# Fitting a minibinder to a charged surface

How does a small protein grip a surface whose side chains are already comfortable in water? This site on the Alphaproteobacterial "protein required for attachment to host cells" mixes aspartates and glutamates with arginines and histidines, many of them on loops. Pairing with such groups means displacing some of their water, so a salt bridge has a cost as well as a benefit.

The target sequence is: MITDGRTLVLAADGARARLFEEPRRGGSLIEHPDWLADLAPKVFPSPGPGAVHDRMGHANHGLATVTAADKSARDFLTRLGARLAHLVDEHDFDHLIVFAPPRALGMLREALPKALHQRLALDQPHDRVDEDAETLREAVRALRQSAP

The starting minibinder, 69 residues long, is: SDEEELEERIRDIARRVVRKARKLLELLRAMRKMPPGSPEYERSKQKAYMRIKYLMDVLEELMEALEQL

The two are predicted to dock like this:
């Protein structure tokens, strides 16, 4: 796999995302918050307004809460995937690298058009949304070194 | 061999030059169909400038790789 070129680097979870440009392999990352400015998770209604943890356990309530949170994450990551496809074309990126927790990563991969899957050069099931650009740069370097 | 890997990398960079030049040409052709001065035209013009800058970066990569031969 060839990783030279301009790379779009994403750090995301089910609610947040940060995008960085790597202009050349190994170069400093440039964050582009404005490329995601209109992208926010939707809050979906949960069944049982005012519900709190009850004595029957929270399996039913937890399922409804997990379903609402899962729906919010799925909707966010679907919209993010479409945005990534647009940005890759708009800014002529050669590669995409993604850091996200395993479930978020799976949802995002489902949202990307198949034609763009070959641009998903590398991914790591690791939430790095709060890491600074230099820590992410080192994470990208390490990920490339561990790839076949 | 190290030389074969370098030659393949050089060819890959050259393919990226061709691809980026083709995308620039497509954009310039599309702009002919936009009203001059329109918001769409001005956004496309800025996009074209950035694609030129990206193309220059790839050409620099190619030069650097050739120097390693």
């Amino acid at each position: 796999m060839i990783t030279d070129g301009r790379t779009l680097v994403l750090a995301a979870d089910g609610a947040r995302a940060r995008l960085f440009e790597e202009p050349r392999r190994g170069g400093s990352l440039i964050e582009h918050p404005d490329w995601l400015a209109d992208l926010a998770p939707k809050v979906f209604p949960s069944p049982g307004p005012g519900a709190v943890h009850d004595r029957m356990g929270h399996a039913n309530h937890g399922l409804a809460t997990v379903t609402a949170a899962d729906k919010s994450a799925r909707d966010f990551l679907t919209r993010l995937g479409a945005r990534l496809a647009h940005l890759v074309d708009e800014h002529d990126f050669d590669h995409l690298i993604v850091f996200a927790p395993p479930r978020a990563l799976g949802m995002l991969r489902e949202a990307l058009p198949k034609a763009l899957h070959q641009r998903l050069a590398l991914d790591q099931p690791h939430d790095r949304v709060d890491e600074d650009a230099e820590t992410l740069r080192e994470a990208v370097r390490a990920l490339r070194q561990s790839a076949p | 061999s190290d030389e074969e890997e370098l030659e393949e990398r050089i060819r890959d960079i050259a393919r990226r030059v061709v691809r980026k030049a083709r995308k620039l040409l497509e954009l310039l052709r599309a702009m002919r169909k936009m009203p001059p001065g329109s918001p769409e035209y001005e956004r496309s013009k800025q996009k074209a400038y950035m694609r030129i800058k990206y193309l220059m970066d790839v050409l620099e990569e190619l030069m650097e790789a050739l120097e390693q031969l």

Every structure and outcome here is computed, with designs judged at their modelled interfaces, and nothing is measured. Each mutant is made from the best design so far, called the reference, and compared with it.

## 1. E61D

What happens when E61D shortens an acid on the binder's second helix? The mutant ranks about the same, and the reference stays. Binder E61 lies against target R24 in a salt bridge, whereas D61, one methylene shorter, has no lasting partner. That bridge appears dispensable, perhaps because binder E64 also pairs with target R24.

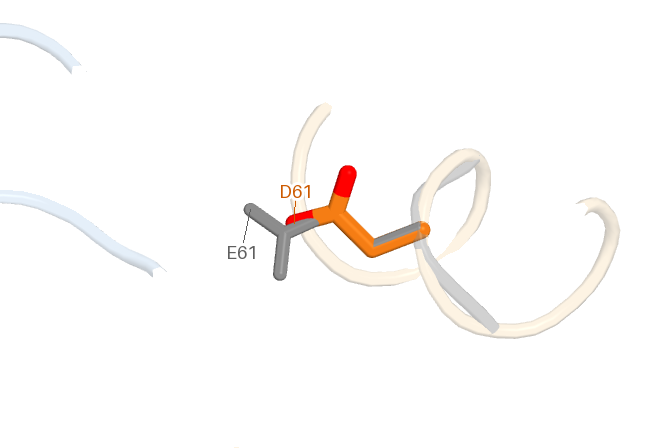
E61D is shown with the old binder laid onto the new pose, the old side chain gray and the new orange; target residues, blue in close-ups, are too distant to appear. The close-ups each come from a single predicted structure, whose polar contacts are dashed; the description keeps to bonds found in a majority of the models.

## 2. K23R/K47M/R51K

How does the binder take K23R/K47M/R51K, spread over both helices? It ranks worse, and the swaps are dropped. In the reference, binder K23 and K47 form salt bridges with target D89 and E90 respectively, and binder R51 hydrogen-bonds to the backbone of target D89. The mutant cannot be placed reliably. Losing a positive charge beside these acids may hurt, but no single swap can be blamed.

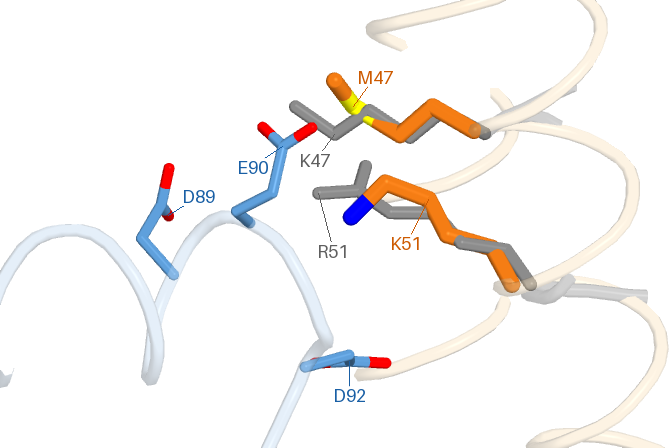
K47M and R51K are laid onto the earlier pose beside target D89, E90 and D92.

## 3. D12Q

What does D12Q do on the first helix? Predicted affinity falls, so D12 stays. The binder's aspartate rests against target I2, while the glutamine mutant has no dependable pose. The swap both removes a charge and lengthens the side chain, and this comparison cannot separate the two.

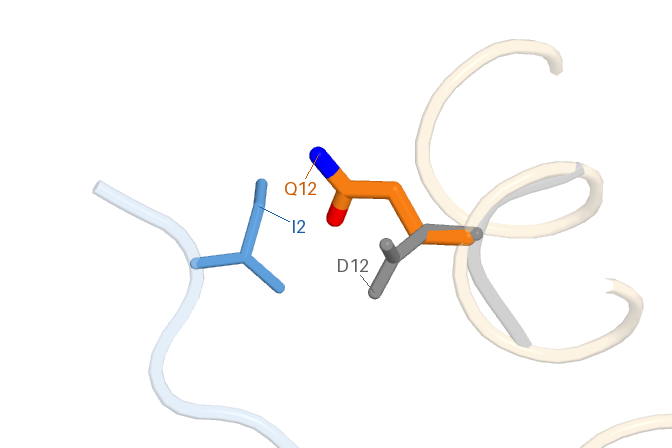
D12Q is laid onto the earlier pose next to target I2.

## 4. M50R

And if M50R puts a positive charge on the second helix? This mutant is predicted to bind more tightly and becomes the reference. M50 has no regular partner, but R50 forms a salt bridge with target E90 and leans on target H91. A long cation plausibly suits this acidic helix. Elsewhere, binder R16 and K23 lose their bridges to target D94 and D89, and K23 comes near the like charge of target R119.

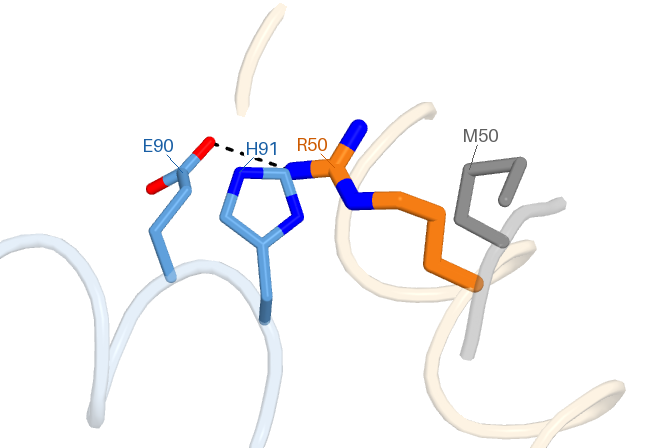
M50R is shown with target E90 and H91.

## 5. K23Q/R50Q/Y54D

Where does K23Q/R50Q/Y54D take the design? It ranks far worse and is discarded. Reference residues K23 and R50 pair with target D92 and E90, while binder Y54 lies across target R6, H91 and D92. The mutant's placement is uncertain. Removing two cations and trading a broad ring for an acid probably suits this acidic patch poorly, though each swap's share is unknown.

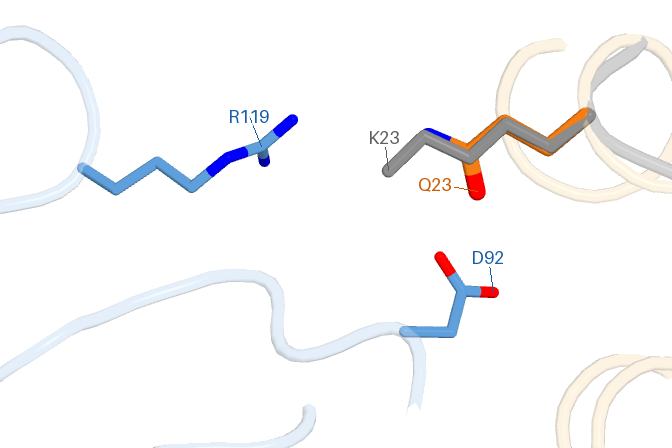
K23Q is laid onto the earlier pose with target D92 and R119.

## 6. R29E

Does reversing a first-helix charge with R29E matter? The swap is predicted to be harmless, and the reference is unchanged. Neither side chain keeps in touch with the target, which probably explains the tolerance.

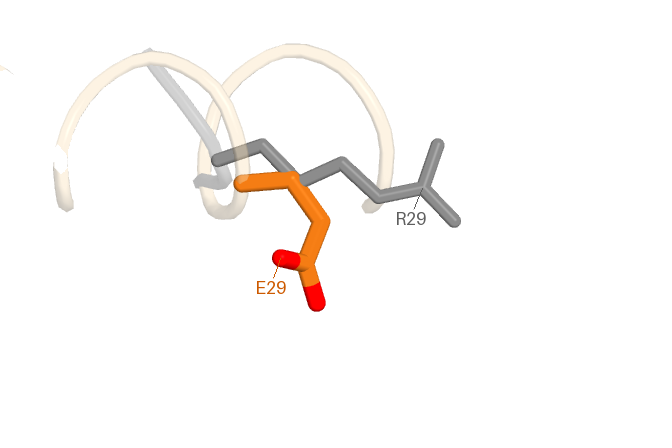
R29E is shown with no target residue near enough to draw.

## 7. V58A

What comes of trimming the second helix with V58A? Predicted affinity rises sharply, and this is the new reference. Neither valine nor alanine makes a lasting target contact, so direct interactions do not explain it. On the first helix, however, binder I13 now meets target D4, binder R16 regains its bridge to target D94, and binder R9 nears the like-charged target R25. The smaller side chain may let the helices settle differently.

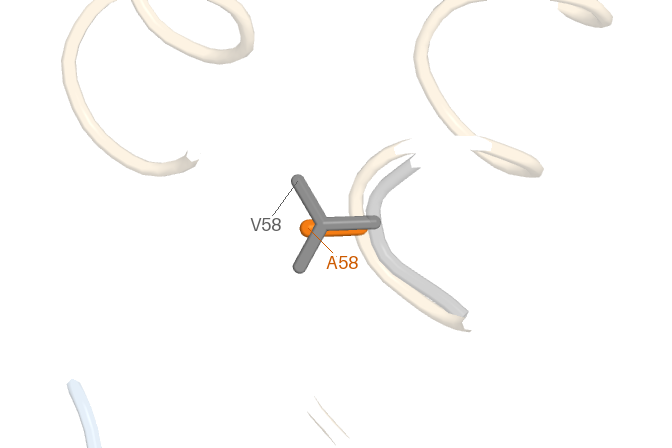
V58A is shown with no target residue in drawing range.

## 8. R16I/M31I/R43H

How does R16I/M31I/R43H compare? It ranks better, and all three swaps are carried forward. Binder R16 touches target D4 and D94, hydrogen-bonding to the former's backbone and pairing with the latter's charge; I16 simply rests on D94. Binder H43 adds a hydrogen bond to target E90 that R43 lacks, and position 31 stays out of contact.

Binder R19 and R51 now nestle against target R119 and D92, and binder E61 bonds to the backbone of target G5, while binder K23 loses its bridge to target D92. The credit belongs to the set.

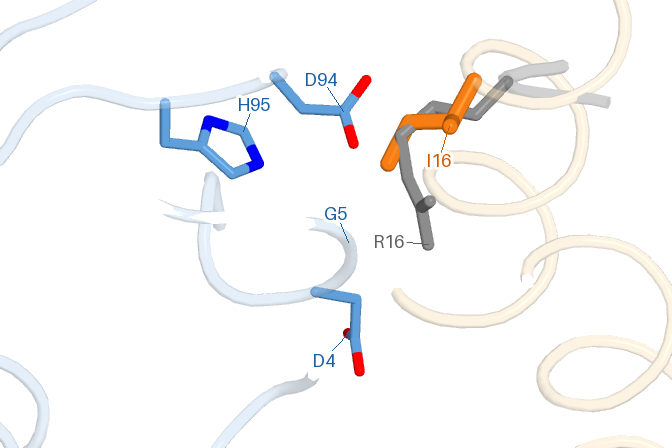
R16I is shown with target D4, G5, D94 and H95.

## 9. P35R/R50M/L59I

What about P35R/R50M/L59I, in the loop and second helix? Predicted affinity holds level, and the reference stays. M50 gives up the arginine's salt bridge and backbone hydrogen bond to target E90, while positions 35 and 59 have no steady partners before or after. Binder K47 trades packing against target D89 for a bridge to E90, which may compensate.

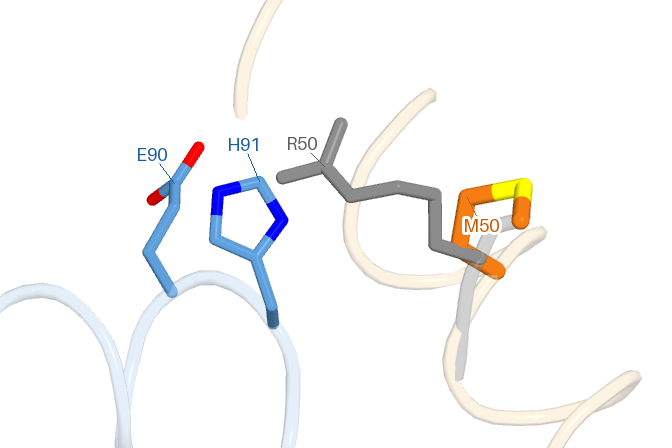
R50M is shown with target E90 and H91.

## 10. R9E/I16R/R50K

What follows from R9E/I16R/R50K? The mutant is predicted to bind far more weakly and is set aside. Binder R9 pairs with target D4, whereas E9 lies against target I2. Binder R16 touches target D4 and D94, and K50 loses the hold on target E90.

The pose shifts, parting binder I13 from target D4 and costing binder E61 its bond to target G5 and its packing with R24. New bridges from binder K23 and K47 to target D89 and E90 do not make up for it. Repulsion between binder E9 and target D4 is a plausible but unisolated cause.

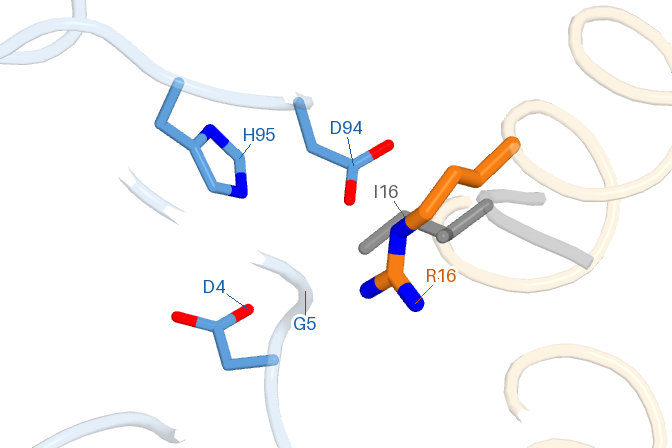
I16R is shown with target D4, G5, D94 and H95.

## 11. I13M/R15K/Q46E/A65L

What follows from I13M/R15K/Q46E/A65L? Together the swaps are predicted to be helpful, and the mutant becomes the reference. Binder I13 touches only target D4, while M13 also reaches G5, and the new L65 grazes D4. Positions 15 and 46 remain without partners. Binder E8 meets target I2 and binder K23 bridges to target D89, as binder R51 leaves target D92. Flexible methionine may follow the target loop better than branched isoleucine, although it is not tested alone.

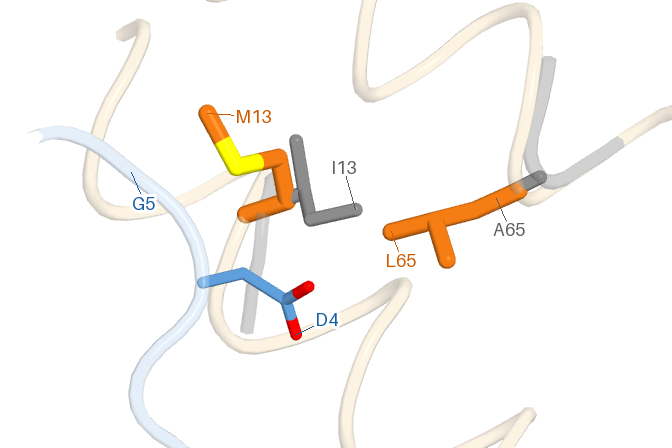
I13M and A65L are shown with target D4 and G5.

## 12. R9K/R19A/R50D/E61Q

How does R9K/R19A/R50D/E61Q fare? Predicted affinity falls steeply, and none of the swaps is kept. Binder K9 only brushes target D4, where arginine forms a salt bridge. A19 loses target D94 and R119, D50 loses target E90, and Q61 keeps target R24 but not the bond to G5.

Binder K20, K23 and Y54 also lose contacts with target D92, D89 and H91, though binder D57 and E60 gain bridges to target R24. Withdrawing so much positive charge from an acidic surface is a likely contributor.

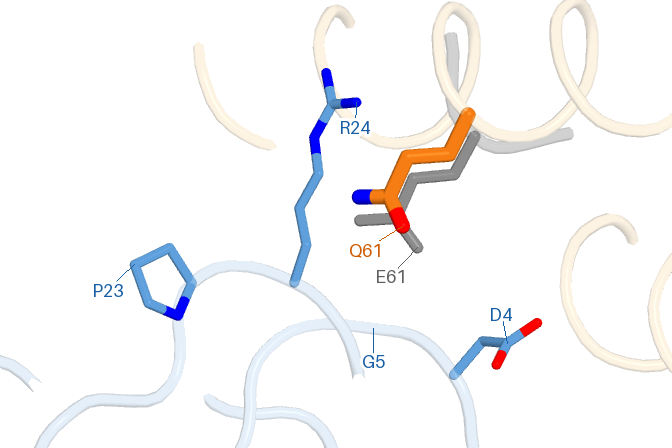
E61Q is shown with target D4, G5, P23 and R24.

## 13. D12N

Does turning an acid into its amide with D12N change anything? The mutant ranks about the same, so D12 remains. Both side chains sit against target I2. This suggests that the trouble with D12Q is length more than charge, although the two swaps are made in different references.

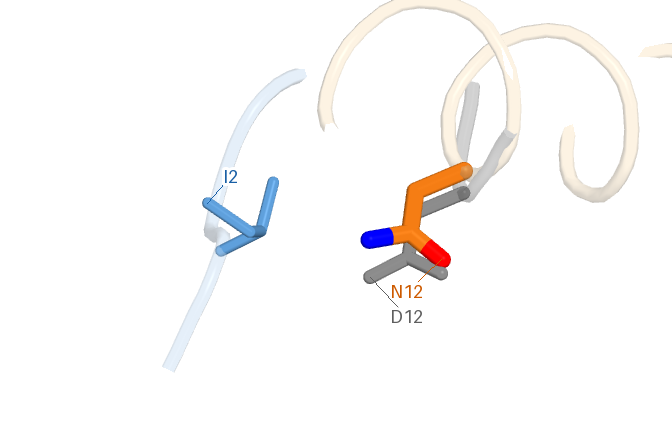
D12N is shown with target I2.

## 14. K23T

What if K23T places a short, neutral side chain on the first helix? Predicted affinity is essentially unchanged, and K23 stays. Threonine loses the bridge to target D89 but also escapes the like charge of target R119. Those effects may offset each other, helped by binder R51 now packing and pairing with target D92.

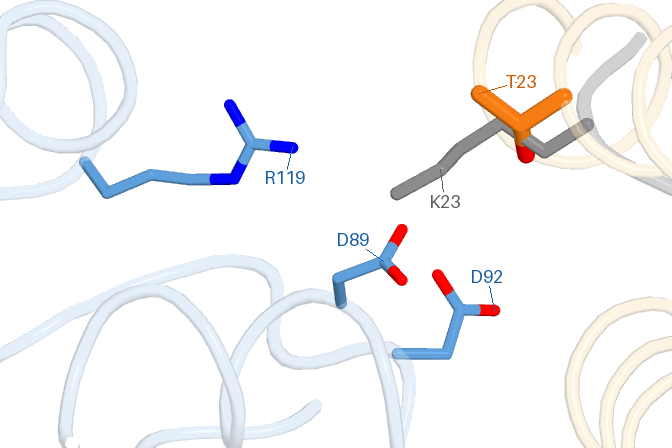
K23T is shown with target D89, D92 and R119.

## 15. R50M

What does R50M do alone? It is predicted to be harmless, and the reference keeps R50. Methionine drops both interactions with target E90, binder Y54 leaves target H91, and binder R51 meets target D92. The advantage of arginine in mutant 4 thus seems to depend on context, perhaps because binder H43 now also engages target E90.

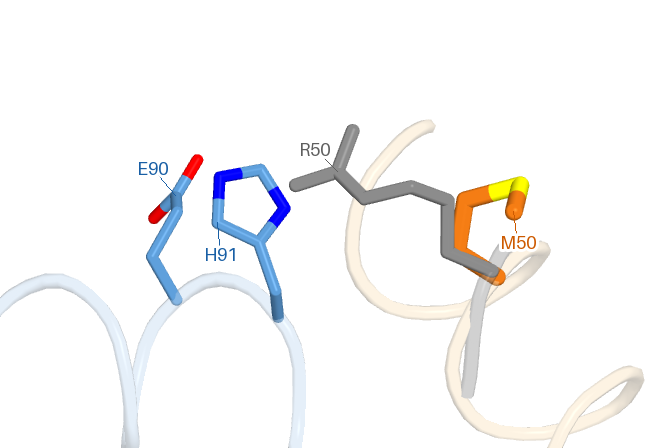
R50M is shown beside target E90 and H91.

## 16. E8A/D12N/E61W/M63R

How does the design respond to E8A/D12N/E61W/M63R? It ranks level with the reference, which stays. Binder A8 only skims target I2, N12 keeps its contact there, and position 63 has no partner. W61 loses the bond to target G5 but lies against target D4 and R24, hydrogen-bonding to D4. Binder R19 stops packing with target R119. Removing the like charge near target D4 may balance these losses.

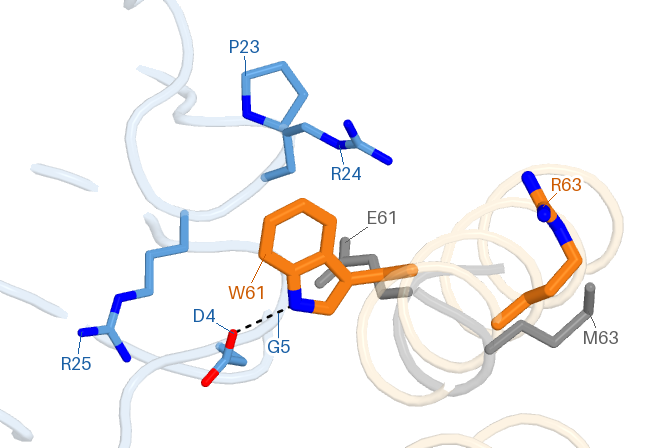
E61W and M63R are shown with target D4, G5, P23, R24 and R25.

## 17. I16V

What is the effect of removing one carbon with I16V? The swap is predicted to be harmful, and I16 stays. Both side chains touch target D94, and the contact lost is elsewhere, between binder K23 and target D89. Since K23T loses that bridge without penalty, it is a poor explanation. Valine may simply fill the space less well.

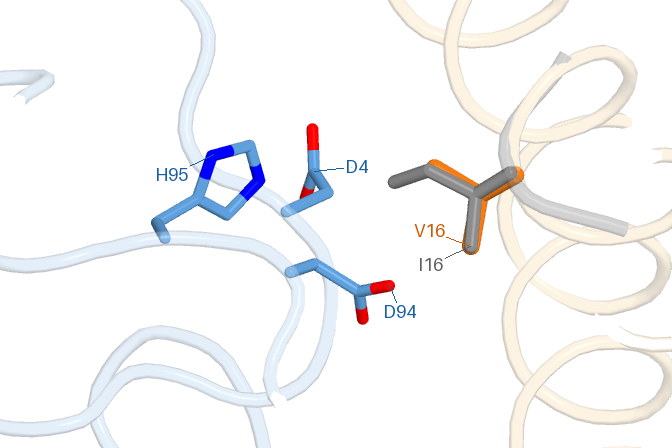
I16V is shown with target D4, D94 and H95.

## 18. E5A

And E5A, near the start of the first helix? Predicted affinity stays about level, and the reference stands. Binder E5 only grazes target R25, and alanine has no steady contact, so there seems little to lose. The bridge from binder K23 to target D89 again disappears without evident cost.

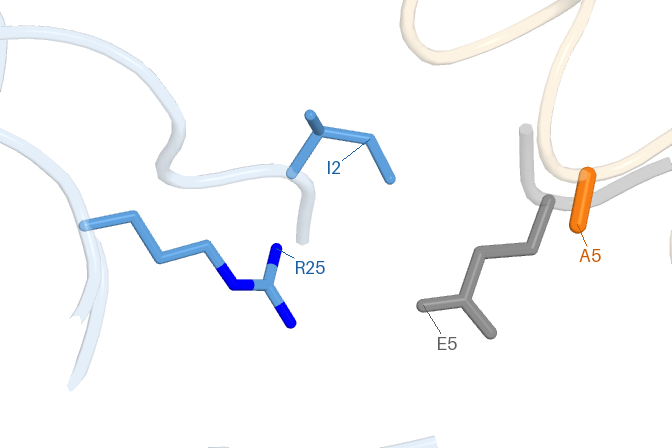
E5A is shown with target I2 and R25.

## What this target wants

The best design is mutant 11, which ranks far better than the start and has a confidently predicted interface. It carries I13M/R15K/R16I/M31I/R43H/Q46E/M50R/V58A/A65L.

Its sequence is: SDEEELEERIRDMAKIVVRKARKLLELLRAIRKMPPGSPEYEHSKEKAYRRIKYLMDALEELMELLEQL

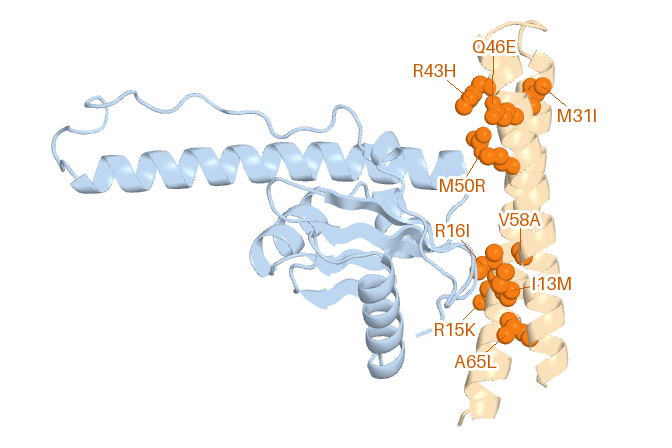
The final complex shows the target in pale blue and the binder in pale orange, with side chains that differ from the start as orange spheres.

The predictions favor a first helix that combines close packing with long cations. Binder M13 and I16 cover target D4, G5 and D94, with isoleucine preferred to valine at 16, and a short aspartate or asparagine at 12 suits target I2. Around them, binder R9 pairs with target D4, R19 with D94, and K20 with D92 and D94.

On the second helix, the predictions favor alanine over valine at 58, even without direct contact. Binder H43, K47, R50 and R51 offer hydrogen bonds or positive charge to target D89 and E90, the ring of Y54 spans target R6, H91 and D92, and E64 pairs with target R24. Support for many of these positions comes only from modelled contacts or combined swaps.

Binder positions 23, 50 and 61 can each give up a salt bridge in at least one setting. What the predictions disfavor is glutamine at 12, and stripping several contacts from the target's acidic residues at once, especially in combinations that put an acid at binder position 9, 50 or 54.